The binder covers a mostly nonpolar surface of ribosome-binding factor A from the Parcubacteria group, where a few strands and their adjoining loops lie beside the C-terminal helix. It is a 94-residue minibinder that meets this surface mainly through its first and fourth helices.

Target sequence: MSHHQEKLESLIMQLTAEFLERKSPPSQLVTVISCNLSSDSQTVNIGLSIFPESAGAQTLIEIQKLARRLRFELGEKIRSKKIPAVHFTLQTHPLIEEINEKR

Starting binder: DIEEVVDFFAKILEAFEEEDEEMFVEVLKEKLETVKEIAEELNIEDEEYEKKLKIVENFLKNEGKKPSDKAYKKGLRAIIVILLIIFKEMKKQQ

A model of the two together, with the target as the first chain:
């Protein structure tokens, strides 16, 4: 992975976190835990951890409705001709996985 | 120590689930310095780690006053990201 692409992923991750802080419901905690930009920069997969987990699926549905708005805001900040299409996925926080693997 | 990081994360989530800001502050006071020592041993030079650490430390400096819900949530998100960065680096080096 190139140094340039790593910097772009980091910027997208930061901007996404700031965007979701403004948009998430106050009763929920949404954390960006991964950001994977495709090699052709046409898509970005953003992994979210959502607490409480029982609300995760519904909250993801609502957040996905914001993907075009996020992409627009990324286009205002990113100096690139390719602004990736945004896809959100629900992911388990790695430390939750570690807790569940302990007995 | 990976078990120290896991224990810290579990207590942070418990504080969030109980909506217990005082428990959150006490957990931070108890464990934050240990987590900073772990990050130093790992030689973490991550800009996001540094930004989030400042948020948490500023939150603790204002703990004598009841924090706003916004400040509390910001501190929670910050420590969750800190622990993610540390855990990922621990796995990478091990």
């Amino acid at each position: 992975m190139s140094h340039h692409q790593e910097k772009l992923e980091s910027l997208i991750m930061q901007l996404t976190a700031e965007f979701l802080e403004r948009k998430s419901p106050p009763s929920q905690l949404v954390t960006v835990i991964s950001c994977n930009l495709s090699s052709d920069s046409q898509t970005v997969n953003i992994g979210l951890s959502i607490f409480p987990e029982s609300a995760g699926a519904q909250t993801l549905i609502e957040i996905q409705k914001l993907a075009r708005r996020l992409r627009f805001e990324l286009g205002e900040k990113i100096r690139s001709k390719k602004i990736p299409a945004v896809h959100f996925t629900l992911q388990t926080h790695p430390l939750i996985e570690e807790i569940n693997e302990k007995r | 120590d990976i078990e120290e990081v896991v224990d810290f994360f579990a207590k942070i989530l418990e504080a969030f689930e109980e909506e217990d800001e005082e428990m959150f502050v006490e957990v931070l006071k108890e464990k934050l310095e240990t987590v900073k020592e772990i990050a130093e041993e790992l030689n973490i030079e991550d800009e996001e780690y540094e930004k989030k650490l400042k948020i948490v430390e500023n939150f603790l400096k204002n703990e004598g006053k009841k924090p706003s819900d916004k400040a509390y949530k910001k501190g929670l998100r910050a420590i969750i990201v800190i622990l993610l960065i540390i855990f990922k680096e621990m796995k990478k080096q091990q």

Binder helix 1 lies against the target's Phe51 and the stretch from His93 to Lys102. Helix 4 runs from the target's Pro26 past Leu29, Thr31 and Ile33 to Pro94 and Leu95. All structures and effects here are computed by predicting complexes and comparing their interfaces, and none is measured. Each step mutates the working design, the best binder so far, and is judged against it.

## Step 1: L76A

The binder's Leu76, on helix 4, rests against the target's Leu29. For binding to the target, L76A is predicted to be neutral, and it is not kept. Alanine only grazes Leu29, while the binder's Glu17 picks up a contact with the target's Phe51. The bulk of leucine seems dispensable here.

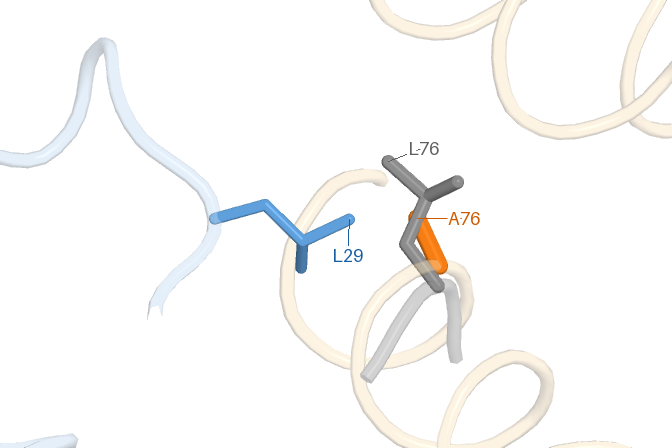
L76A beside the target's Leu29, with the old side chain in gray, the new one in orange and target residues in blue. In every panel, a dashed line is a polar contact in that particular model; only those that persist from model to model count as bonds in the text.

## Step 2: L83R

Leu83, on binder helix 4, only brushes the target's Leu95. With L83R, predicted binding suffers badly, so leucine stays. No reliable pose emerges, which leaves no contacts to interpret. One possibility is that a long, charged side chain is hard to accommodate beside this nonpolar patch.

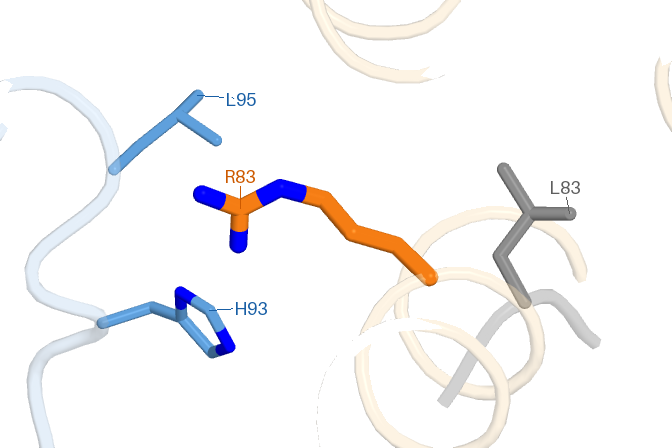
L83R with the target's His93 and Leu95.

## Step 3: F9W

Phe9, on binder helix 1, sits among the target's His93, Leu95, Ile96 and Ile99. F9W is a predicted loss for binding and is dropped. Tryptophan keeps those partners and also reaches the target's Phe51, but the binder's Leu13 loses the target's Ile96. The larger ring may disturb the packing around it.

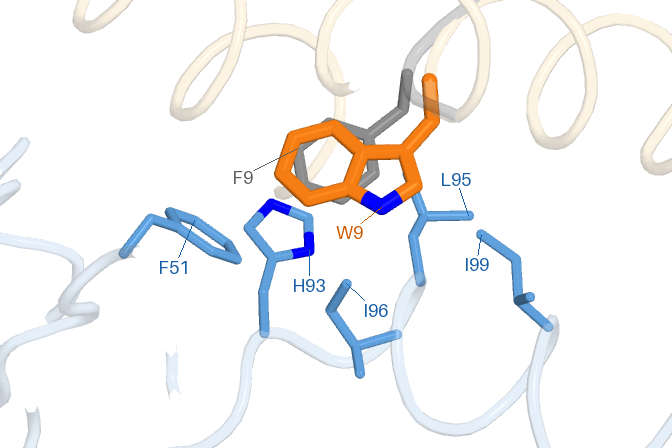
F9W among the target's Phe51, His93, Leu95, Ile96 and Ile99.

## Step 4: F87Y

Phe87, on binder helix 4, lies against the target's Pro94, Leu95 and Glu98. For binding to the target, F87Y is computed to be beneficial, and it enters the working design. Tyrosine still covers Pro94 and Leu95, adds the target's His93 and hydrogen-bonds to Glu98. Its hydroxyl probably suits a spot where nonpolar surface meets an acidic side chain. Elsewhere, the binder's Glu17 forms a salt bridge with the target's Arg103, and the binder's Lys70 meets the target's Glu21.

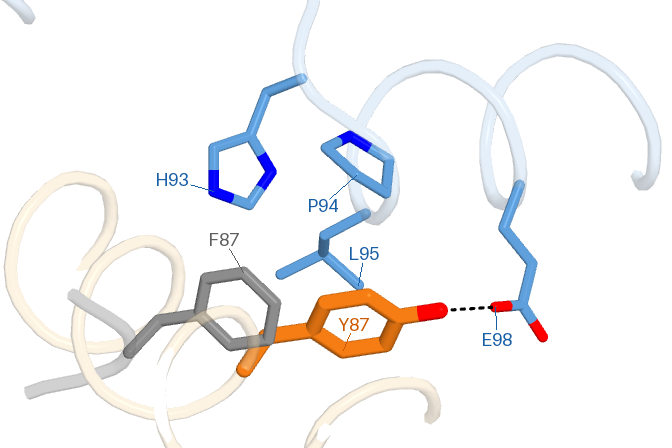
F87Y with the target's His93, Pro94, Leu95 and Glu98.

## Step 5: F9Y

In the working design, the binder's Phe9 touches the target's Leu95, Ile96 and Ile99. On the matter of F9Y, modelled binding suffers heavily, and phenylalanine stays. Tyrosine holds the same partners and adds the target's His93, so its contacts do not explain the drop. A plausible cause is the cost of burying a hydroxyl among nonpolar side chains.

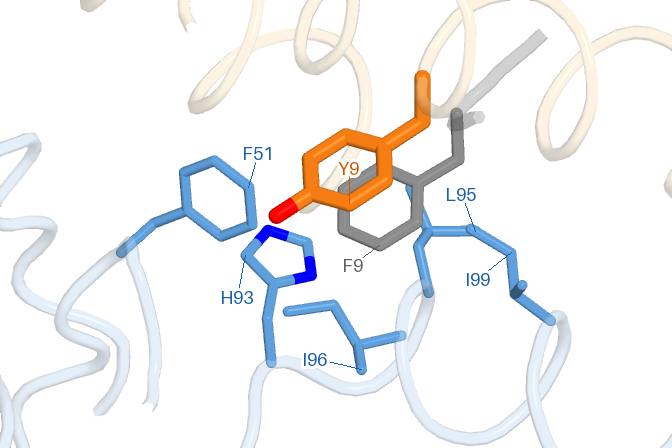
F9Y among the target's Phe51, His93, Leu95, Ile96 and Ile99.

## Step 6: A10L

Ala10, on binder helix 1, just reaches the target's Ile99. A10L is a computed loss for binding and is set aside. Leucine makes fuller contact with Ile99, but the binder's Phe9 loses its own contact with that residue. The added bulk may compete with the neighbouring ring for the same surface.

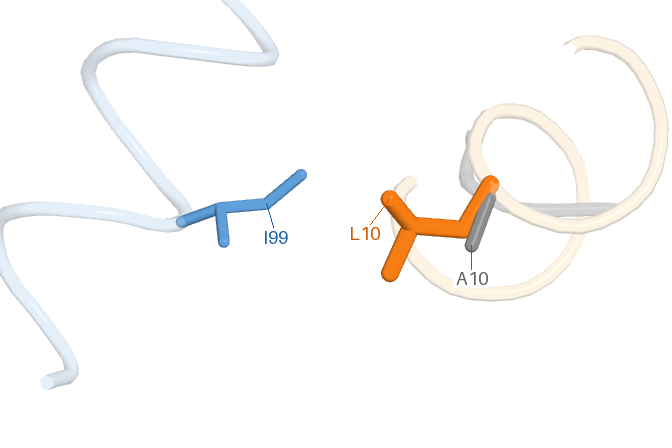
A10L beside the target's Ile99.

## Step 7: K70I

Lys70, on binder helix 4, leans on the target's Glu21. For binding to the target, K70I is predicted to be detrimental, so lysine remains. Isoleucine makes no lasting contact with the target. A flexible, positive side chain may suit the acidic neighbour better than a short, branched hydrocarbon does.

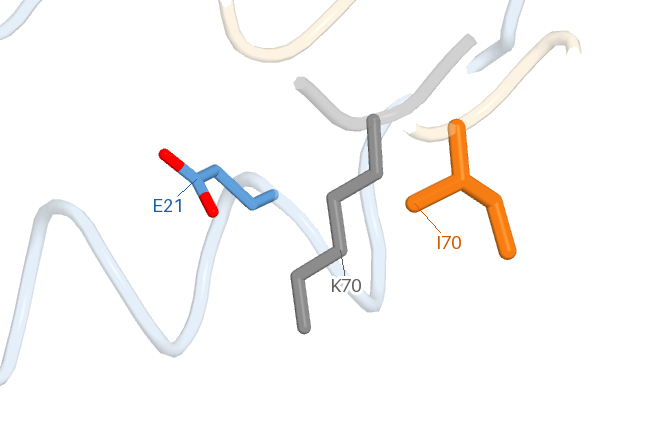
K70I with the target's Glu21.

## Step 8: F9I

The ring of the binder's Phe9 spans the target's Leu95, Ile96 and Ile99. With F9I, computed binding suffers greatly, and the mutation is discarded. Isoleucine touches the target's His93 and Leu95 but reaches neither Ile96 nor Ile99. The binder's Leu13 and Ala10 pick up those two residues, apparently without making up for the missing ring.

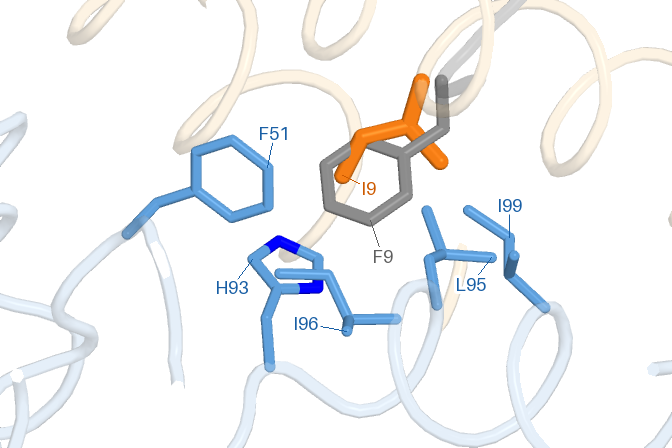
F9I with the target's Phe51, His93, Leu95, Ile96 and Ile99.

## Step 9: F16Q

Phe16, on binder helix 1, covers the target's Gln28, Leu29 and Phe51. F16Q is a modelled loss for binding and is not kept. Glutamine retains only Leu29. A polar amide is probably a poor substitute for a broad ring lying against Phe51.

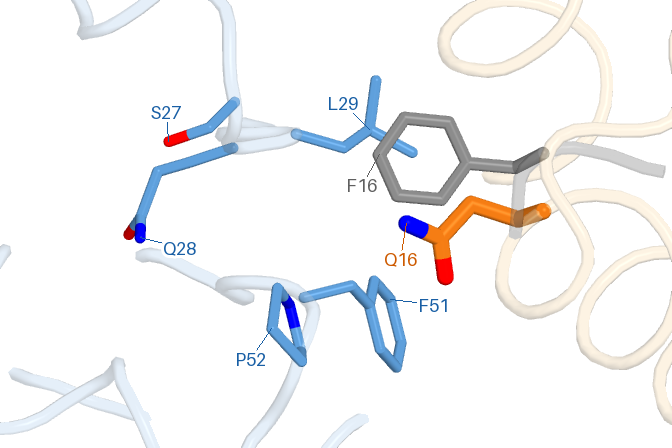
F16Q with the target's Ser27, Gln28, Leu29, Phe51 and Pro52.

## Step 10: E48Y

Glu48, on binder helix 3, touches the target's Met13. For binding to the target, E48Y is expected to be neutral, and the working design is unchanged. Tyrosine also rests on Met13, and the binder's Lys51 gains a hydrogen bond to the target's Gln14. On helix 4, however, Lys70 loses the target's Glu21 and Arg77 loses the target's Thr31. These changes may cancel, or this position may simply contribute little.

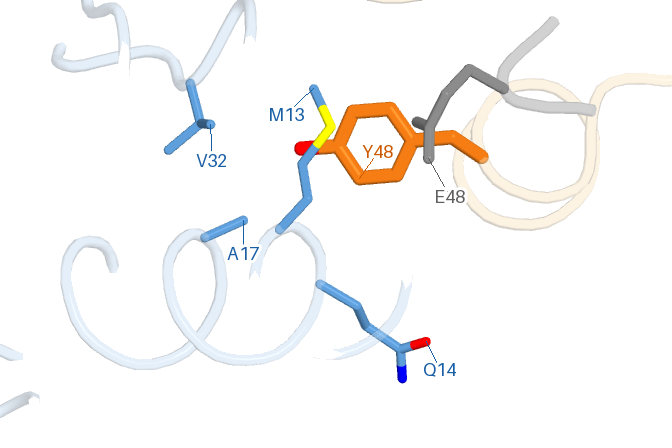
E48Y with the target's Met13, Gln14, Ala17 and Val32.

## Step 11: F9N

The binder's Phe9 fills the nonpolar patch formed by the target's Leu95, Ile96 and Ile99. On the matter of F9N, predicted binding suffers severely, so phenylalanine is retained. Asparagine touches only Leu95. The binder's Leu84 also loses its backbone hydrogen bond to the target's His93 and its packing against Leu95 and Ile96. A small polar residue likely leaves this patch poorly covered.

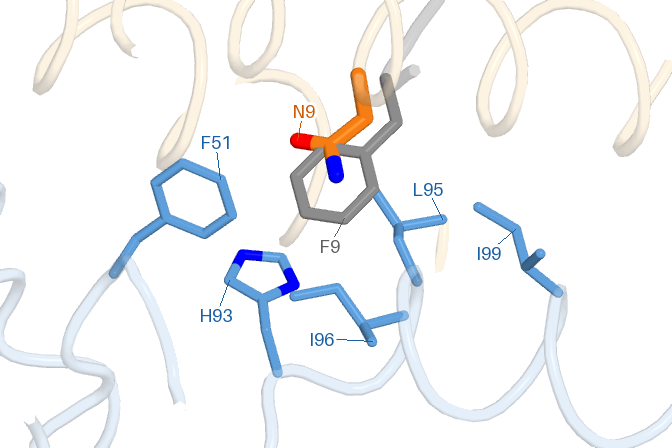
F9N with the target's Phe51, His93, Leu95, Ile96 and Ile99.

## Step 12: L83M

The binder's Leu83 makes only glancing contact with the target's Leu95. L83M is binding-neutral in the prediction and is not carried forward. Methionine settles more fully against Leu95, while the binder's Phe9 trades the target's Ile99 for His93. Taken with L83R, this suggests that staying nonpolar matters more here than making extra contact.

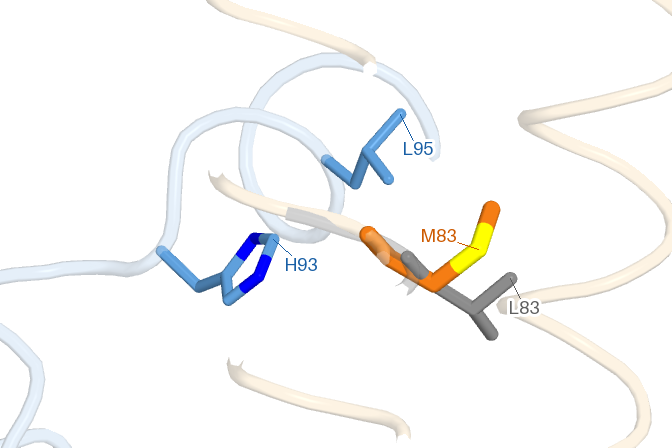
L83M with the target's His93 and Leu95.

## Step 13: K73T

Lys73, on binder helix 4, hydrogen-bonds to the backbone of the target's Pro26 and lies against its Leu29. For binding to the target, K73T is computed to be neutral, and lysine stays. Threonine touches Pro26 without the hydrogen bond. That bond may be worth little, as is common where water competes for a loop's backbone.

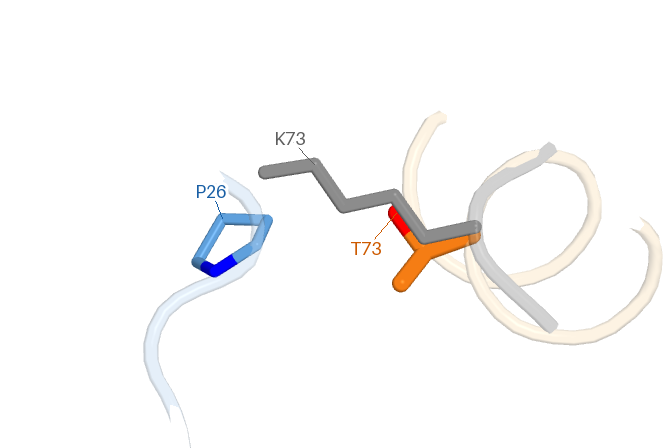
K73T beside the target's Pro26, with the old binder laid onto the new pose.

## Step 14: F16V

The binder's Phe16 reaches across the target's Gln28, Leu29 and Phe51. With F16V, modelled binding suffers, and the mutation is dropped. Valine has no consistent contact with the target. Together with F16Q, this suggests that the position needs both reach and a broad nonpolar face.

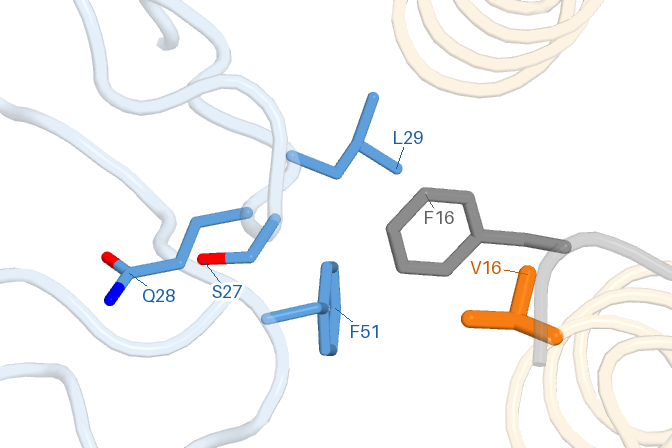
F16V with the target's Ser27, Gln28, Leu29 and Phe51.

## Step 15: Y87H

The binder's Tyr87 lies on the target's His93, Pro94 and Leu95 and hydrogen-bonds to its Glu98. Y87H is a predicted loss for binding, so tyrosine remains. Histidine keeps Pro94, Leu95 and a hydrogen bond to Glu98, but no longer touches His93. The bond alone appears insufficient, and the larger, less polar ring probably matters too.

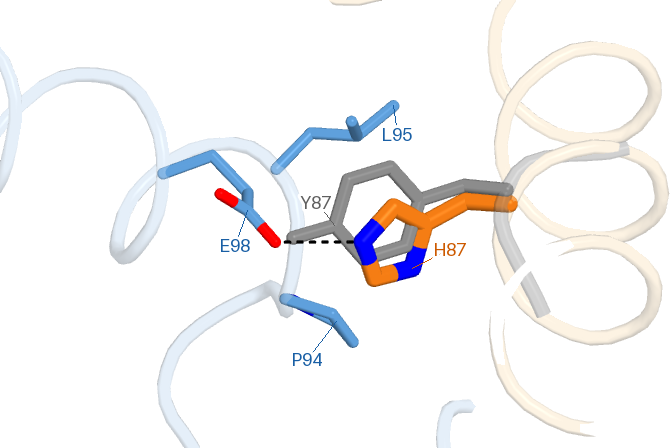
Y87H with the target's Pro94, Leu95 and Glu98, the old binder laid onto the new pose.

## Step 16: K73R

The binder's Lys73 touches the target's Leu29 and bonds to the backbone of its Pro26. For binding to the target, K73R is expected to be detrimental, and it is not kept. Arginine leaves Leu29, rests on Pro26 and hydrogen-bonds to the target's backbone at both Pro26 and Gln28. These contacts do not explain the result, since threonine also gives up Leu29 at no apparent cost.

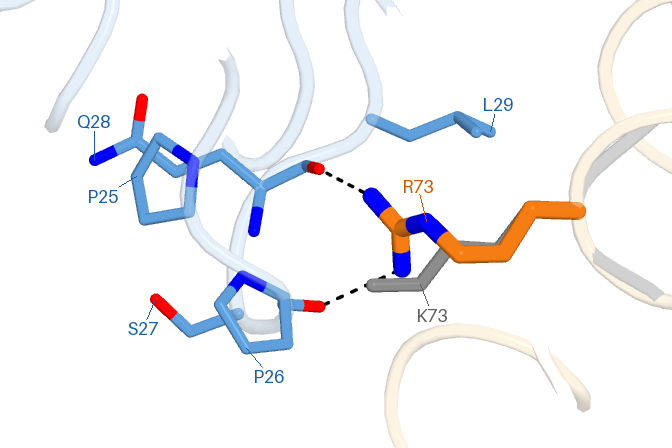
K73R with the target's Pro25, Pro26, Ser27, Gln28 and Leu29.

## Step 17: R77H

Arg77, on binder helix 4, forms a salt bridge with the target's Glu21 and lies along its Leu29 and Thr31. On the matter of R77H, computed binding suffers, so arginine stays. Histidine replaces all of this with a hydrogen bond to the backbone of the target's Val30. It is probably too short, and too seldom charged, to do arginine's job.

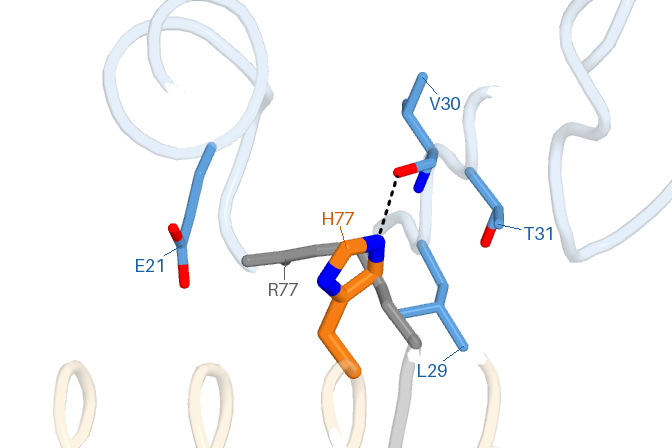
R77H with the target's Glu21, Leu29, Val30 and Thr31.

## Step 18: I80S

Ile80, on binder helix 4, only skims the target's Leu29, Thr31 and Phe51. I80S is a predicted gain for binding and joins the working design. Serine sits against Leu29 and Thr31 and hydrogen-bonds to Thr31, while its backbone bonds to the target's His93. A smaller side chain may let the helix settle against the strand, with the hydroxyl finding a polar partner there.

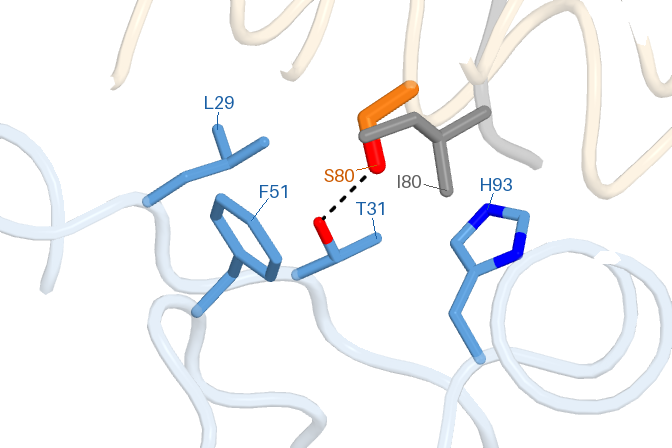
I80S with the target's Leu29, Thr31, Phe51 and His93.

## The resulting design

The best design overall carries I80S/F87Y: DIEEVVDFFAKILEAFEEEDEEMFVEVLKEKLETVKEIAEELNIEDEEYEKKLKIVENFLKNEGKKPSDKAYKKGLRAISVILLIIYKEMKKQQ

It is predicted to bind far better than the starting binder, and its interface is modelled with confidence.

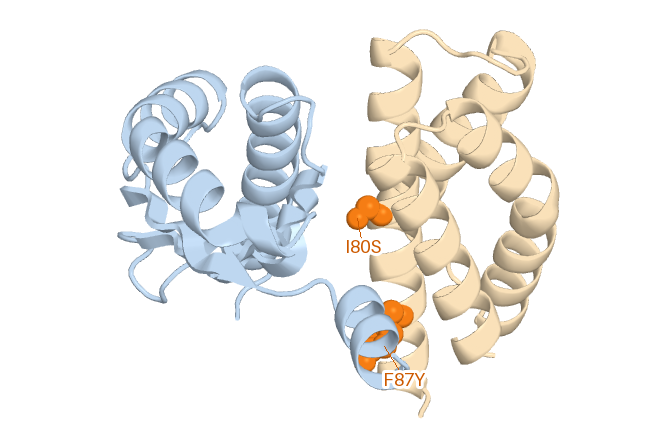
The whole complex, with the target in pale blue, the binder in pale orange and the I80S/F87Y side chains as orange spheres.

## What this target wants

On binder helix 1, the predictions favor phenylalanine at position 9, against the target's Leu95, Ile96 and Ile99. Tryptophan does worse there, and tyrosine, isoleucine and asparagine do far worse. They also favor a large nonpolar ring at position 16, over the target's Gln28, Leu29 and Phe51, and the small alanine over leucine at position 10.

On binder helix 4, they favor a small hydrogen-bonding serine at position 80 by the target's Thr31, arginine at 77 for the target's Glu21, and tyrosine at 87 over the target's Pro94 and Leu95. The tyrosine's hydrogen bond to Glu98 is absent from the final model, so its role is uncertain. Lysine is preferred to isoleucine at 70, although its contact with Glu21 also disappears in the best design. Binder positions 48, 73 and 76 accept tyrosine, threonine and alanine respectively, and 83 accepts methionine.

The predictions argue against arginine at binder position 73 and especially at 83, histidine at 77 or 87, and shrinking either phenylalanine on helix 1. Added contact alone is a poor guide, since several mutations touch more of the target without improving predicted binding.